Designing a minibinder for ribose 5-phosphate isomerase B

The target is bacterial ribose 5-phosphate isomerase B.

Target sequence: MKIAIANDQGGFKFREELLRFLKHHKHQPIDCGSVYEESVDYPDHAIEAIDMVLNGNADRAILICGTGIGMSIIANRFQGIRATLAYNKKVAKLSREHNNANVLCLGGRQFNSVQMLLIVDAWLTTEFSKEKRHKRRLKKIEKYAMI

Starting binder sequence: GSNEERLRKTVRVDGVDYDVDALVTQISPDRARVEARVSNGRLLEIEIYAEQARNPSFVFIALRHKLKLALQ

Modelled complex:
């Protein structure tokens, strides 16, 4: 899969290991930055990754800030984005199975690398269940979306 | 010009690709106009904050949304 990656300073320490993990598992990471360990405004990098998902340049995105909360807020402002803030493997799997999540938000200061990669792996390997109730609810989300 | 920028990108709406040629003009310190020609013959116009217009990814997110509404 083509996977857009965006981080701020809070996610910077994980970016290289995440990029290597994705390449090792035969994915194509697209690095939306920040590529430097410096203070940046996370929405600026999130928007680049969101654009790639909406326009079909990436299949999914992974967004990392200190807690992941800000990334989930900005990502879910856009019609067609289904962003999940996941602090564990179970939530990551359910977001795929039930919500067809196309964006994963992570708290870069909340995990070590092993914990983060376990969440990422679960999220990347779990398919949407395609059950009628979940499809219906996703259609309703799109009907209420303004942007 | 320093207050104008041309941007080009393919955007996808409902599984169909459209080429979008946009002219971004800063019309005041805090406002920008985006005028776009779409490969389907449509013309689009939006006005956004100048800070938003400095992010090309946001410009195309906004134009994609405007196009989606126009196609309904």
């Amino acid at each position: 899969m083509k996977i857009a990656i965006a981080n701020d300073q809070g996610g910077f320490k994980f970016r290289e290991e995440l990029l290597r993990f994705l390449k090792h598992h035969k994915h194509q990471p697209i690095d939306c930055g920040s590529v430097y360990e410096e203070s940046v405004d996370y929405p600026d990098h999130a928007i680049e990754a969101i654009d790639m998902v909406l326009n079909g340049n990436a299949d999914r995105a992974i967004l990392i800030c200190g807690t992941g909360i800000g990334m989930s807020i900005i990502a879910n402002r856009f019609q067609g984005i289904r962003a999940t803030l996941a602090y564990n493997k179970k939530v990551a799997k359910l977001s795929r199975e039930h919500n067809n999540a196309n964006v994963l938000c992570l708290g870069g200061r909340q995990f070590n690398s092993v914990q983060m990669l376990l969440i990422v792996d679960a999220w990347l390997t779990t398919e949407f269940s395609k059950e009628k109730r979940h499809k219906r609810r996703l259609k309703k989300i799109e009907k209420y979306a303004m942007i | 010009g320093s207050n104008e920028e041309r941007l080009r990108k393919t955007v996808r709406v409902d599984g169909v690709d459209y080429d979008v040629d946009a002219l971004v003009t800063q019309i005041s310190p805090d406002r920008a106009r985006v005028e776009a020609r779409v490969s389907n013959g449509r013309l689009l116009e939006i006005e956004i904050y100048a800070e938003q217009a400095r992010n090309p990814s946001f410009v195309f997110i906004a134009l994609r949304h405007k196009l989606k509404l126009a196609l309904q």

All structures here are computed, and so is every judgment that a substitution strengthens, weakens or preserves binding.

What happens when Lys9, on the binder's first strand, changes to Arg? Predicted affinity stays about level. Both side chains are positive and form a salt bridge with target Asp51, and binder Ser57 now also hydrogen-bonds to that aspartate. The starting design remains the template, the best design so far and the basis for the next variant.

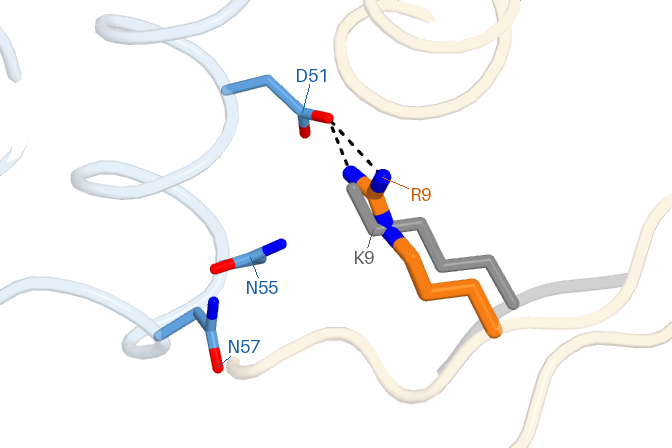
Lys9 to Arg near target Asp51, Asn55 and Asn57, with the old side chain gray, the new one orange and target residues blue. Throughout, dashed lines are the polar contacts of just the one model drawn; the text follows the consensus of the predictions, so the two can differ.

How does the binder respond to Ser2 to Gly, Pro29 to Glu, Ser57 to Ala and Leu69 to Lys together? It ranks about the same, so the template stands. Only position 57, on the second helix, is at the interface. Serine there rests against target Ile47 and Asp51, and the similarly small alanine keeps both while adding Glu48.

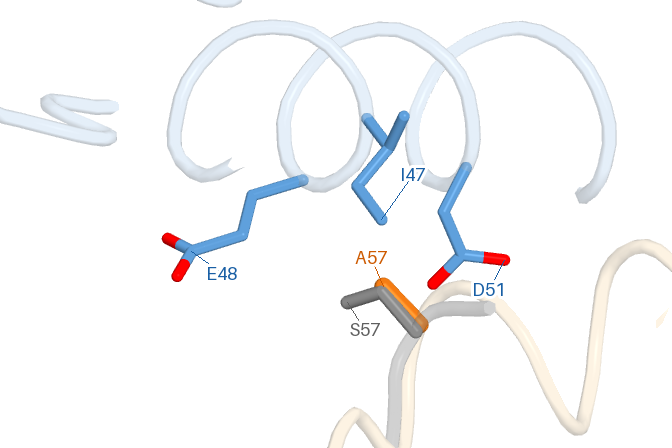
Ser57 to Ala, with target Ile47, Glu48 and Asp51.

What about binder Asn55 to Ser, in a loop, with Ser57 to Gly? The predicted effect is neutral, and neither is kept. Residue 55 only grazes the target in either form. Glycine gives up the serine's packing but hydrogen-bonds through its backbone to target Glu48, while binder Lys9 gains a hydrogen bond to target Asn57. These gains may offset the loss.

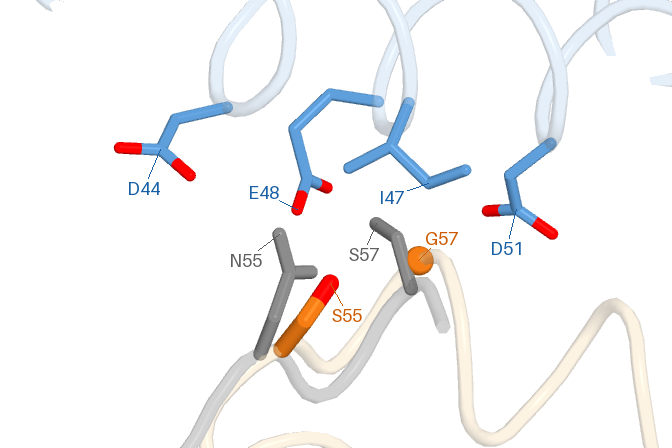
Binder Ser57 to Gly and Asn55 to Ser, with target Asp44, Ile47, Glu48 and Asp51.

What follows from Phe58 to Tyr and Ile61 to Arg, both on the second helix? The variant ranks lower and cannot be placed reliably on the target. In the template, both residues lie against target Phe78, and Ile61 also meets Asp51 and Leu54. A hydroxyl and a charge may suit this largely hydrophobic patch poorly, though their effects cannot be separated.

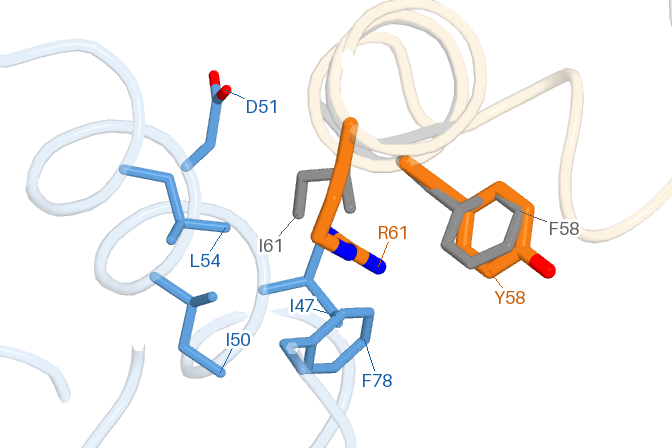
Ile61 to Arg and Phe58 to Tyr, laid onto the template's pose, with target Ile47, Ile50, Asp51, Leu54 and Phe78.

Suppose Lys9 to Arg and Ser57 to Gly are combined with Phe60 to Leu and Lys68 to Glu? Predicted affinity falls, and the binding arrangement becomes uncertain. The first two were tolerated earlier, which points toward the other two or the combination. Yet Phe60 only brushes target Asp51, and Lys68 only brushes Gln79, so the contacts explain little.

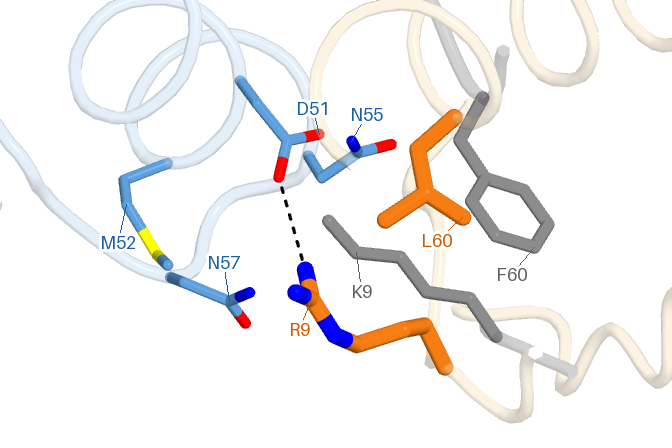
Lys9 to Arg and Phe60 to Leu, with target Asp51, Met52, Asn55 and Asn57.

What does Ser57 to His do alone? It is predicted to stabilize the complex, and this variant becomes the template. Where serine lay against target Ile47 and Asp51, histidine also reaches Glu48 and hydrogen-bonds to Asp51. Its ring probably suits this spot by offering both a broad packing surface and a donor for the carboxylate.

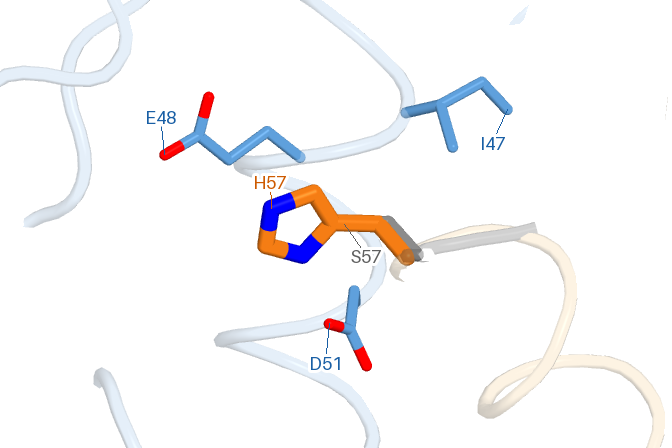
Ser57 to His, with target Ile47, Glu48 and Asp51.

How does Lys9 to Phe fare on this template? Predicted affinity falls sharply, and no dependable docking emerges. Phenylalanine cannot replace the lysine's salt bridge with target Asp51. Since arginine was tolerated here, the likely need is for a positive charge that can reach the aspartate.

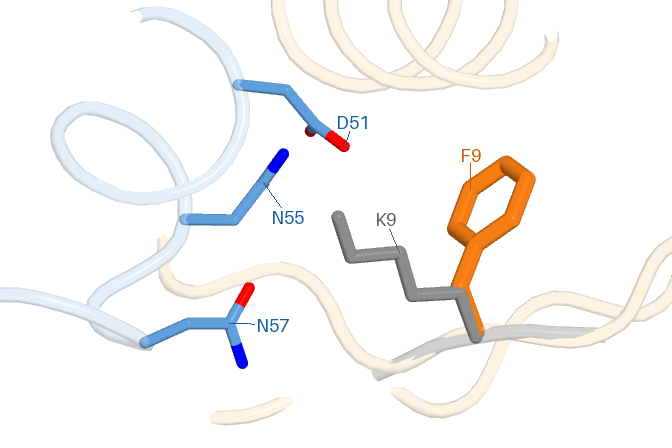
Lys9 to Phe, laid onto the template's pose, with target Asp51, Asn55 and Asn57.

What if Lys9 to Tyr comes with His57 to Arg? The variant ranks far lower, with its placement unresolved. Both original residues engage target Asp51, one by a salt bridge and the other by a hydrogen bond. Arginine could in principle pair with that acid, but losing Lys9 may be enough to explain the result, so Arg57 cannot be judged separately.

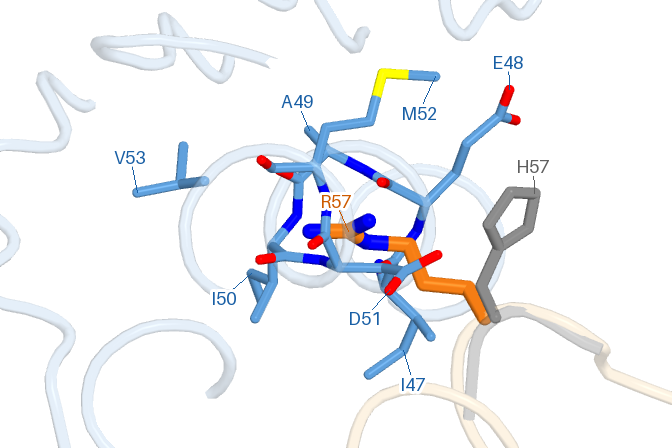
His57 to Arg, laid onto the template's pose, with target Ile47, Glu48, Ala49, Ile50, Asp51, Met52 and Val53.

Where do Val16 to Glu, Val20 to Ile, His57 to Ala and Phe58 to Tyr lead? The predicted effect is negative, and the model of the complex is unreliable. The two valines, on the second strand, have no lasting contact with the target. Alanine cannot make the histidine's hydrogen bond to target Asp51, and tyrosine adds polarity beside target Phe78. Either could contribute, as could changes within the binder's fold.

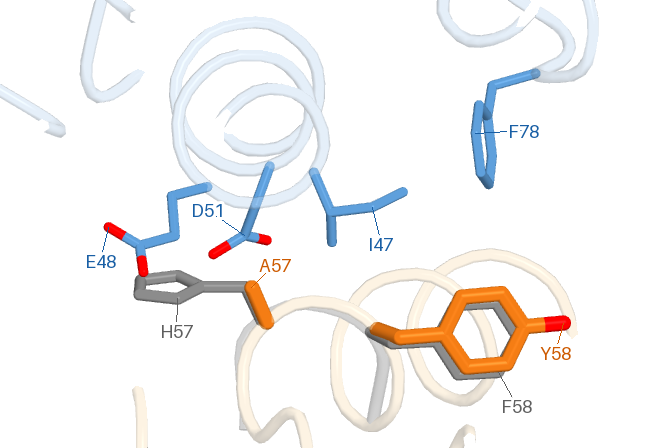
His57 to Ala and Phe58 to Tyr, with target Ile47, Glu48, Asp51 and Phe78.

What comes of Arg12 to Asn, on the first strand, with Ile61 to Met? The pair is predicted to destabilize the complex, leaving no clear binding mode. In the template, Arg12 lies along target Asn55 and Gly56, while Ile61 nestles among Ile50, Asp51, Leu54 and Phe78. Asparagine is shorter than arginine, and methionine, though hydrophobic, is unbranched and flexible, so either may fit less well.

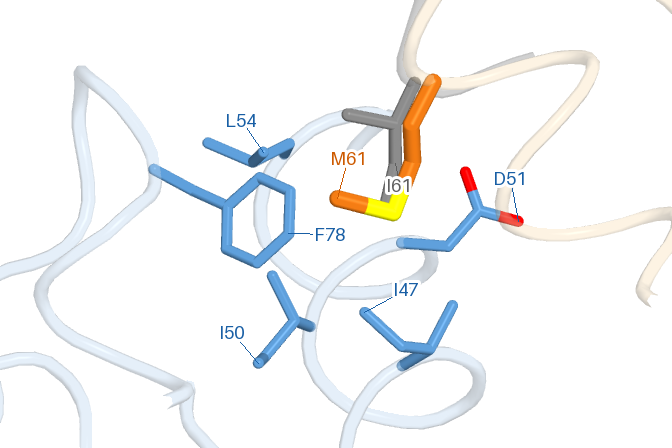
Ile61 to Met, with target Ile47, Ile50, Asp51, Leu54 and Phe78.

And Lys9 to Leu with binder Asn55 to Glu? Predicted affinity falls steeply, and the binder's position is in doubt. Leucine cannot form the salt bridge with target Asp51. Binder Asn55 only skims target Asp44 and Ile47, but glutamate would bring a negative charge near an acid, possibly adding to the cost.

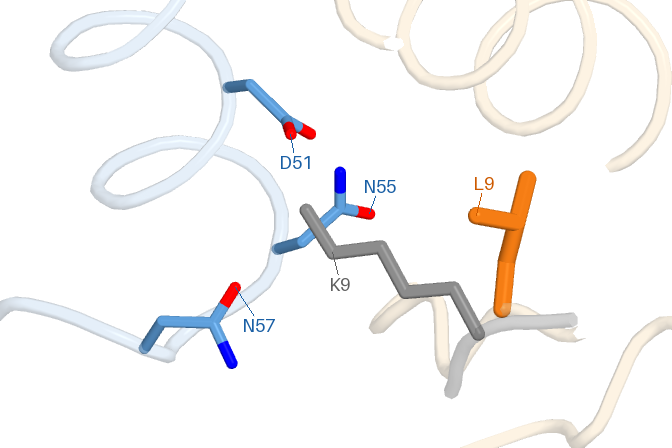
Lys9 to Leu, laid onto the template's pose, with target Asp51, Asn55 and Asn57.

What is the effect of His57 to Asp by itself? It is predicted to destabilize the complex greatly, and no trustworthy arrangement is found. Histidine lies against target Ile47, Glu48 and Asp51 and hydrogen-bonds to the last. Small neutral residues were tolerated here in the starting design, so repulsion from the two target acids is a likelier cause than lost bulk alone.

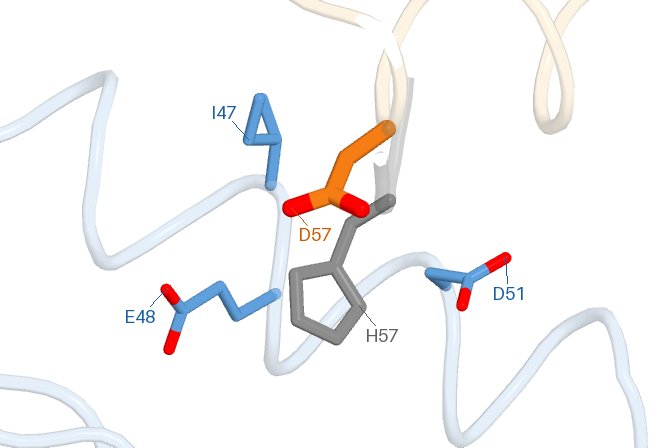
His57 to Asp, with target Ile47, Glu48 and Asp51.

Farther along the second helix, what do Arg64 to His and His65 to Tyr bring? Predicted affinity rises substantially, and both enter the template. Arg64 lay against target Leu54 and hydrogen-bonded to its backbone, whereas His64 packs against Leu54 and Asn55 and hydrogen-bonds to the latter. His65 hardly reached target Gln79, but the longer Tyr65 rests on Phe78 and Gln79 and hydrogen-bonds to the Gln79 backbone. Rings with polar groups seem to suit this mixed surface, though the credit cannot be divided.

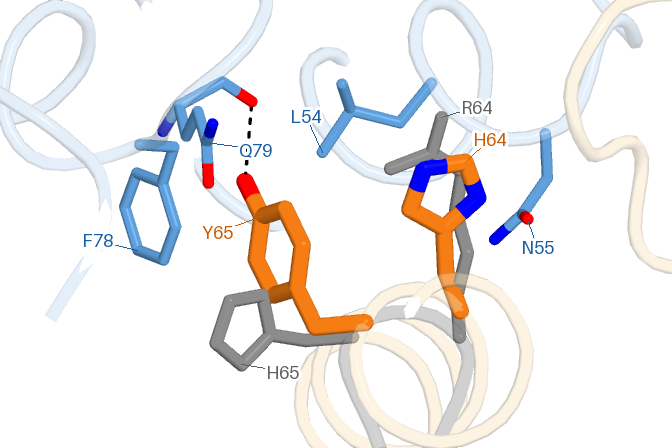
His65 to Tyr and Arg64 to His, with target Leu54, Asn55, Phe78 and Gln79.

How do Ser39 to Glu, His57 to Ala, His64 to Arg and Leu69 to Lys work together? They rank far lower. Positions 39 and 69 stay clear of the target. Ala57 keeps its neighbors but lacks the hydrogen bond to target Asp51, and Arg64 returns to the Leu54 backbone, abandoning target Asn55. Binder Lys9 also loses a hydrogen bond to target Asn57, and Ile61 loses touch with target Ile47. Removing the histidines probably matters most, though neither is tested alone.

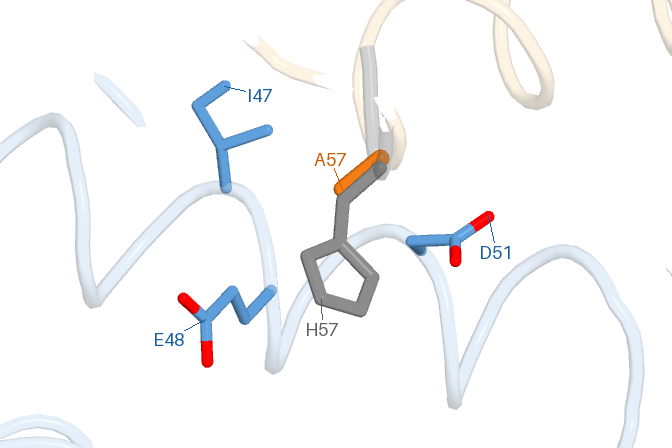
His57 to Ala, with target Ile47, Glu48 and Asp51.

What of Val11 to Ile, on the first strand, with Lys66 to Ala? Predicted affinity is essentially unchanged, and the template stays. Isoleucine leans on target Asn55 as valine did, and position 66 makes no regular contact. Binder Arg12 gains a backbone-to-backbone hydrogen bond with target Asn55, without any evident net benefit.

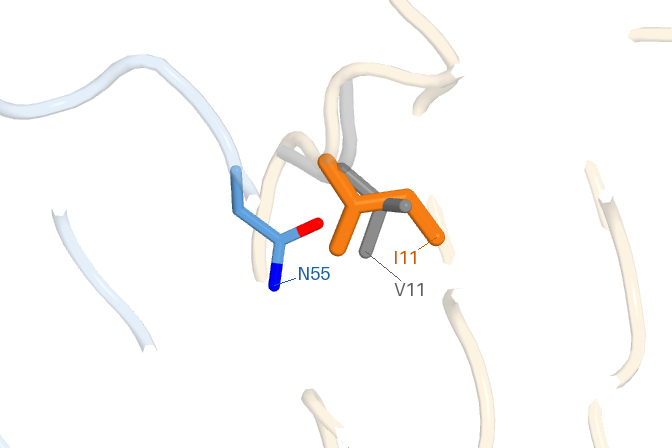
Val11 to Ile, with target Asn55.

What happens with Lys9 to His and Thr10 to His? The predicted effect is strongly negative. His9 hydrogen-bonds to target Asp51 and Asn55, but the lysine's salt bridge and its bond to target Asn57 are gone. Position 10 stays at the fringe. Binder Arg12 also comes away from target Asn55 and Gly56, and Phe58 from target Phe78. A short, mostly neutral donor appears to be a poor substitute for a long, charged one.

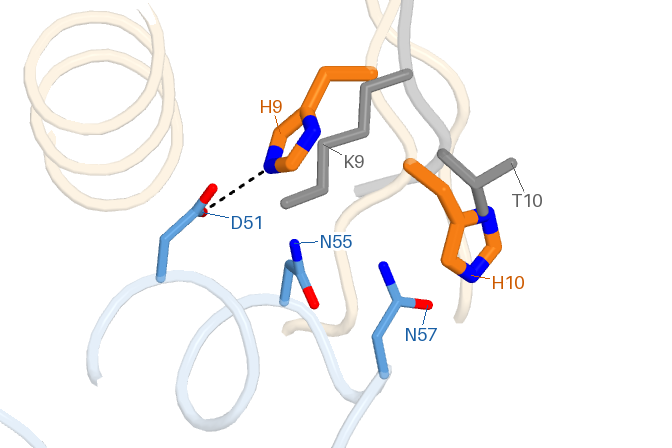
Lys9 to His and Thr10 to His, with target Asp51, Asn55 and Asn57.

How does Lys68 to Gln, near the end of the second helix, compare? It ranks lower. The lysine has no persistent target contact in this template, and glutamine only grazes target Gln79. The contacts do not account for the decline.

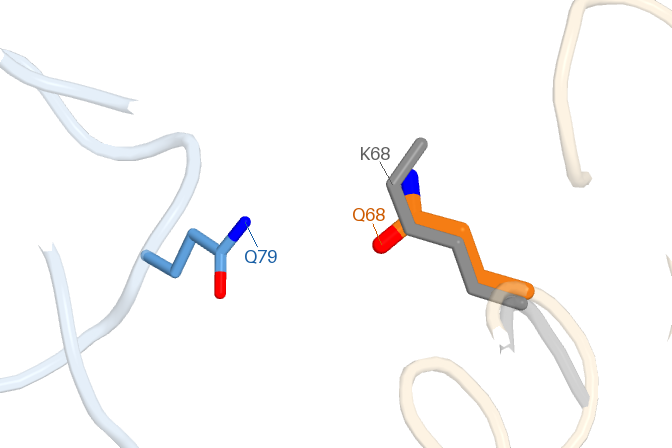
Lys68 to Gln, with target Gln79.

What results from Val11 to Ser, Phe58 to Trp, Ile61 to Met and His64 to Pro? Predicted affinity falls a long way, and the complex cannot be modelled with confidence. All four sit at the interface. Serine offers target Asn55 less packing surface, while tryptophan and methionine reshape the hydrophobic contact around target Phe78. Proline cannot make the histidine's side-chain hydrogen bond and tends to disrupt helices. No single cause can be assigned.

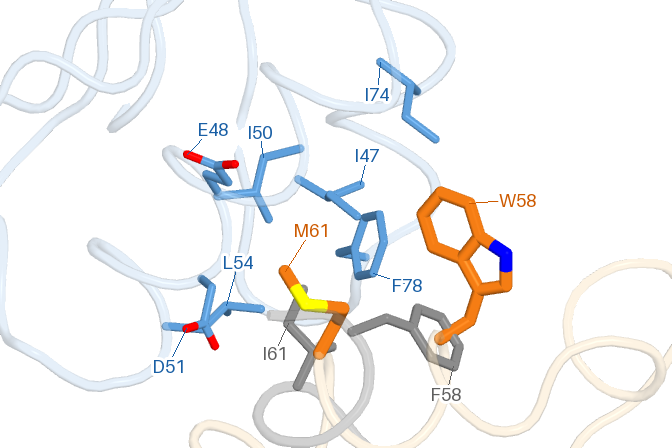
Ile61 to Met and Phe58 to Trp, with target Ile47, Glu48, Ile50, Asp51, Leu54, Ile74 and Phe78.

What does Val11 to Ile do alongside Glu35 to Arg, Ser39 to Glu and Leu69 to Glu? The variant ranks higher, and all four are kept. Ile11 again rests on target Asn55, and binder Arg12 again gains its backbone hydrogen bond there, but the same changes accompanied no improvement earlier. The other three positions make no sustained target contact, so the interface does not explain the gain.

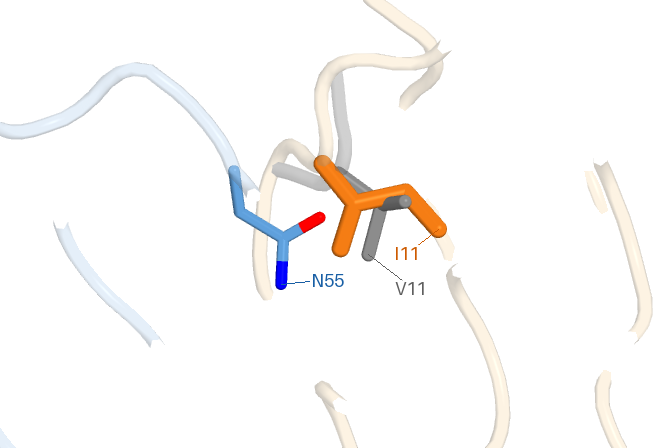
Val11 to Ile, with target Asn55.

This last variant is the best overall, ranking far above the start with a confidently predicted interface. It carries Val11 to Ile, Glu35 to Arg, Ser39 to Glu, Ser57 to His, Arg64 to His, His65 to Tyr and Leu69 to Glu.

Final binder sequence: GSNEERLRKTIRVDGVDYDVDALVTQISPDRARVRARVENGRLLEIEIYAEQARNPHFVFIALHYKLKEALQ

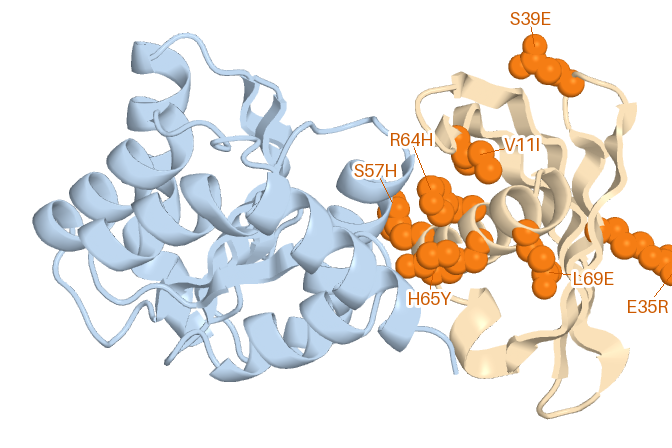
The final complex, with the target pale blue, the binder pale orange and side chains that differ from the start as orange spheres.

The predictions favor a binder that engages target Asp51 from two positions: a long, positive Lys or Arg at 9 and a hydrogen-bonding His at 57. Beside these, they favor hydrophobic Phe58 and Ile61 against the patch formed by target Ile47, Ile50, Leu54 and Phe78, although replacements for these two were only tried in combinations. The pairing of His64 and Tyr65 adds packing and hydrogen bonds at target Leu54, Asn55 and Gln79. On the first strand, Val or Ile at 11 and Arg12 cover target Asn55.

The clearest things to avoid are losing the positive charge at binder position 9 and placing an acid at 57. With less certainty, the predictions also discourage polar or reshaped side chains at 58 and 61 and proline at 64, and they prefer keeping Lys68 even though it makes no steady contact.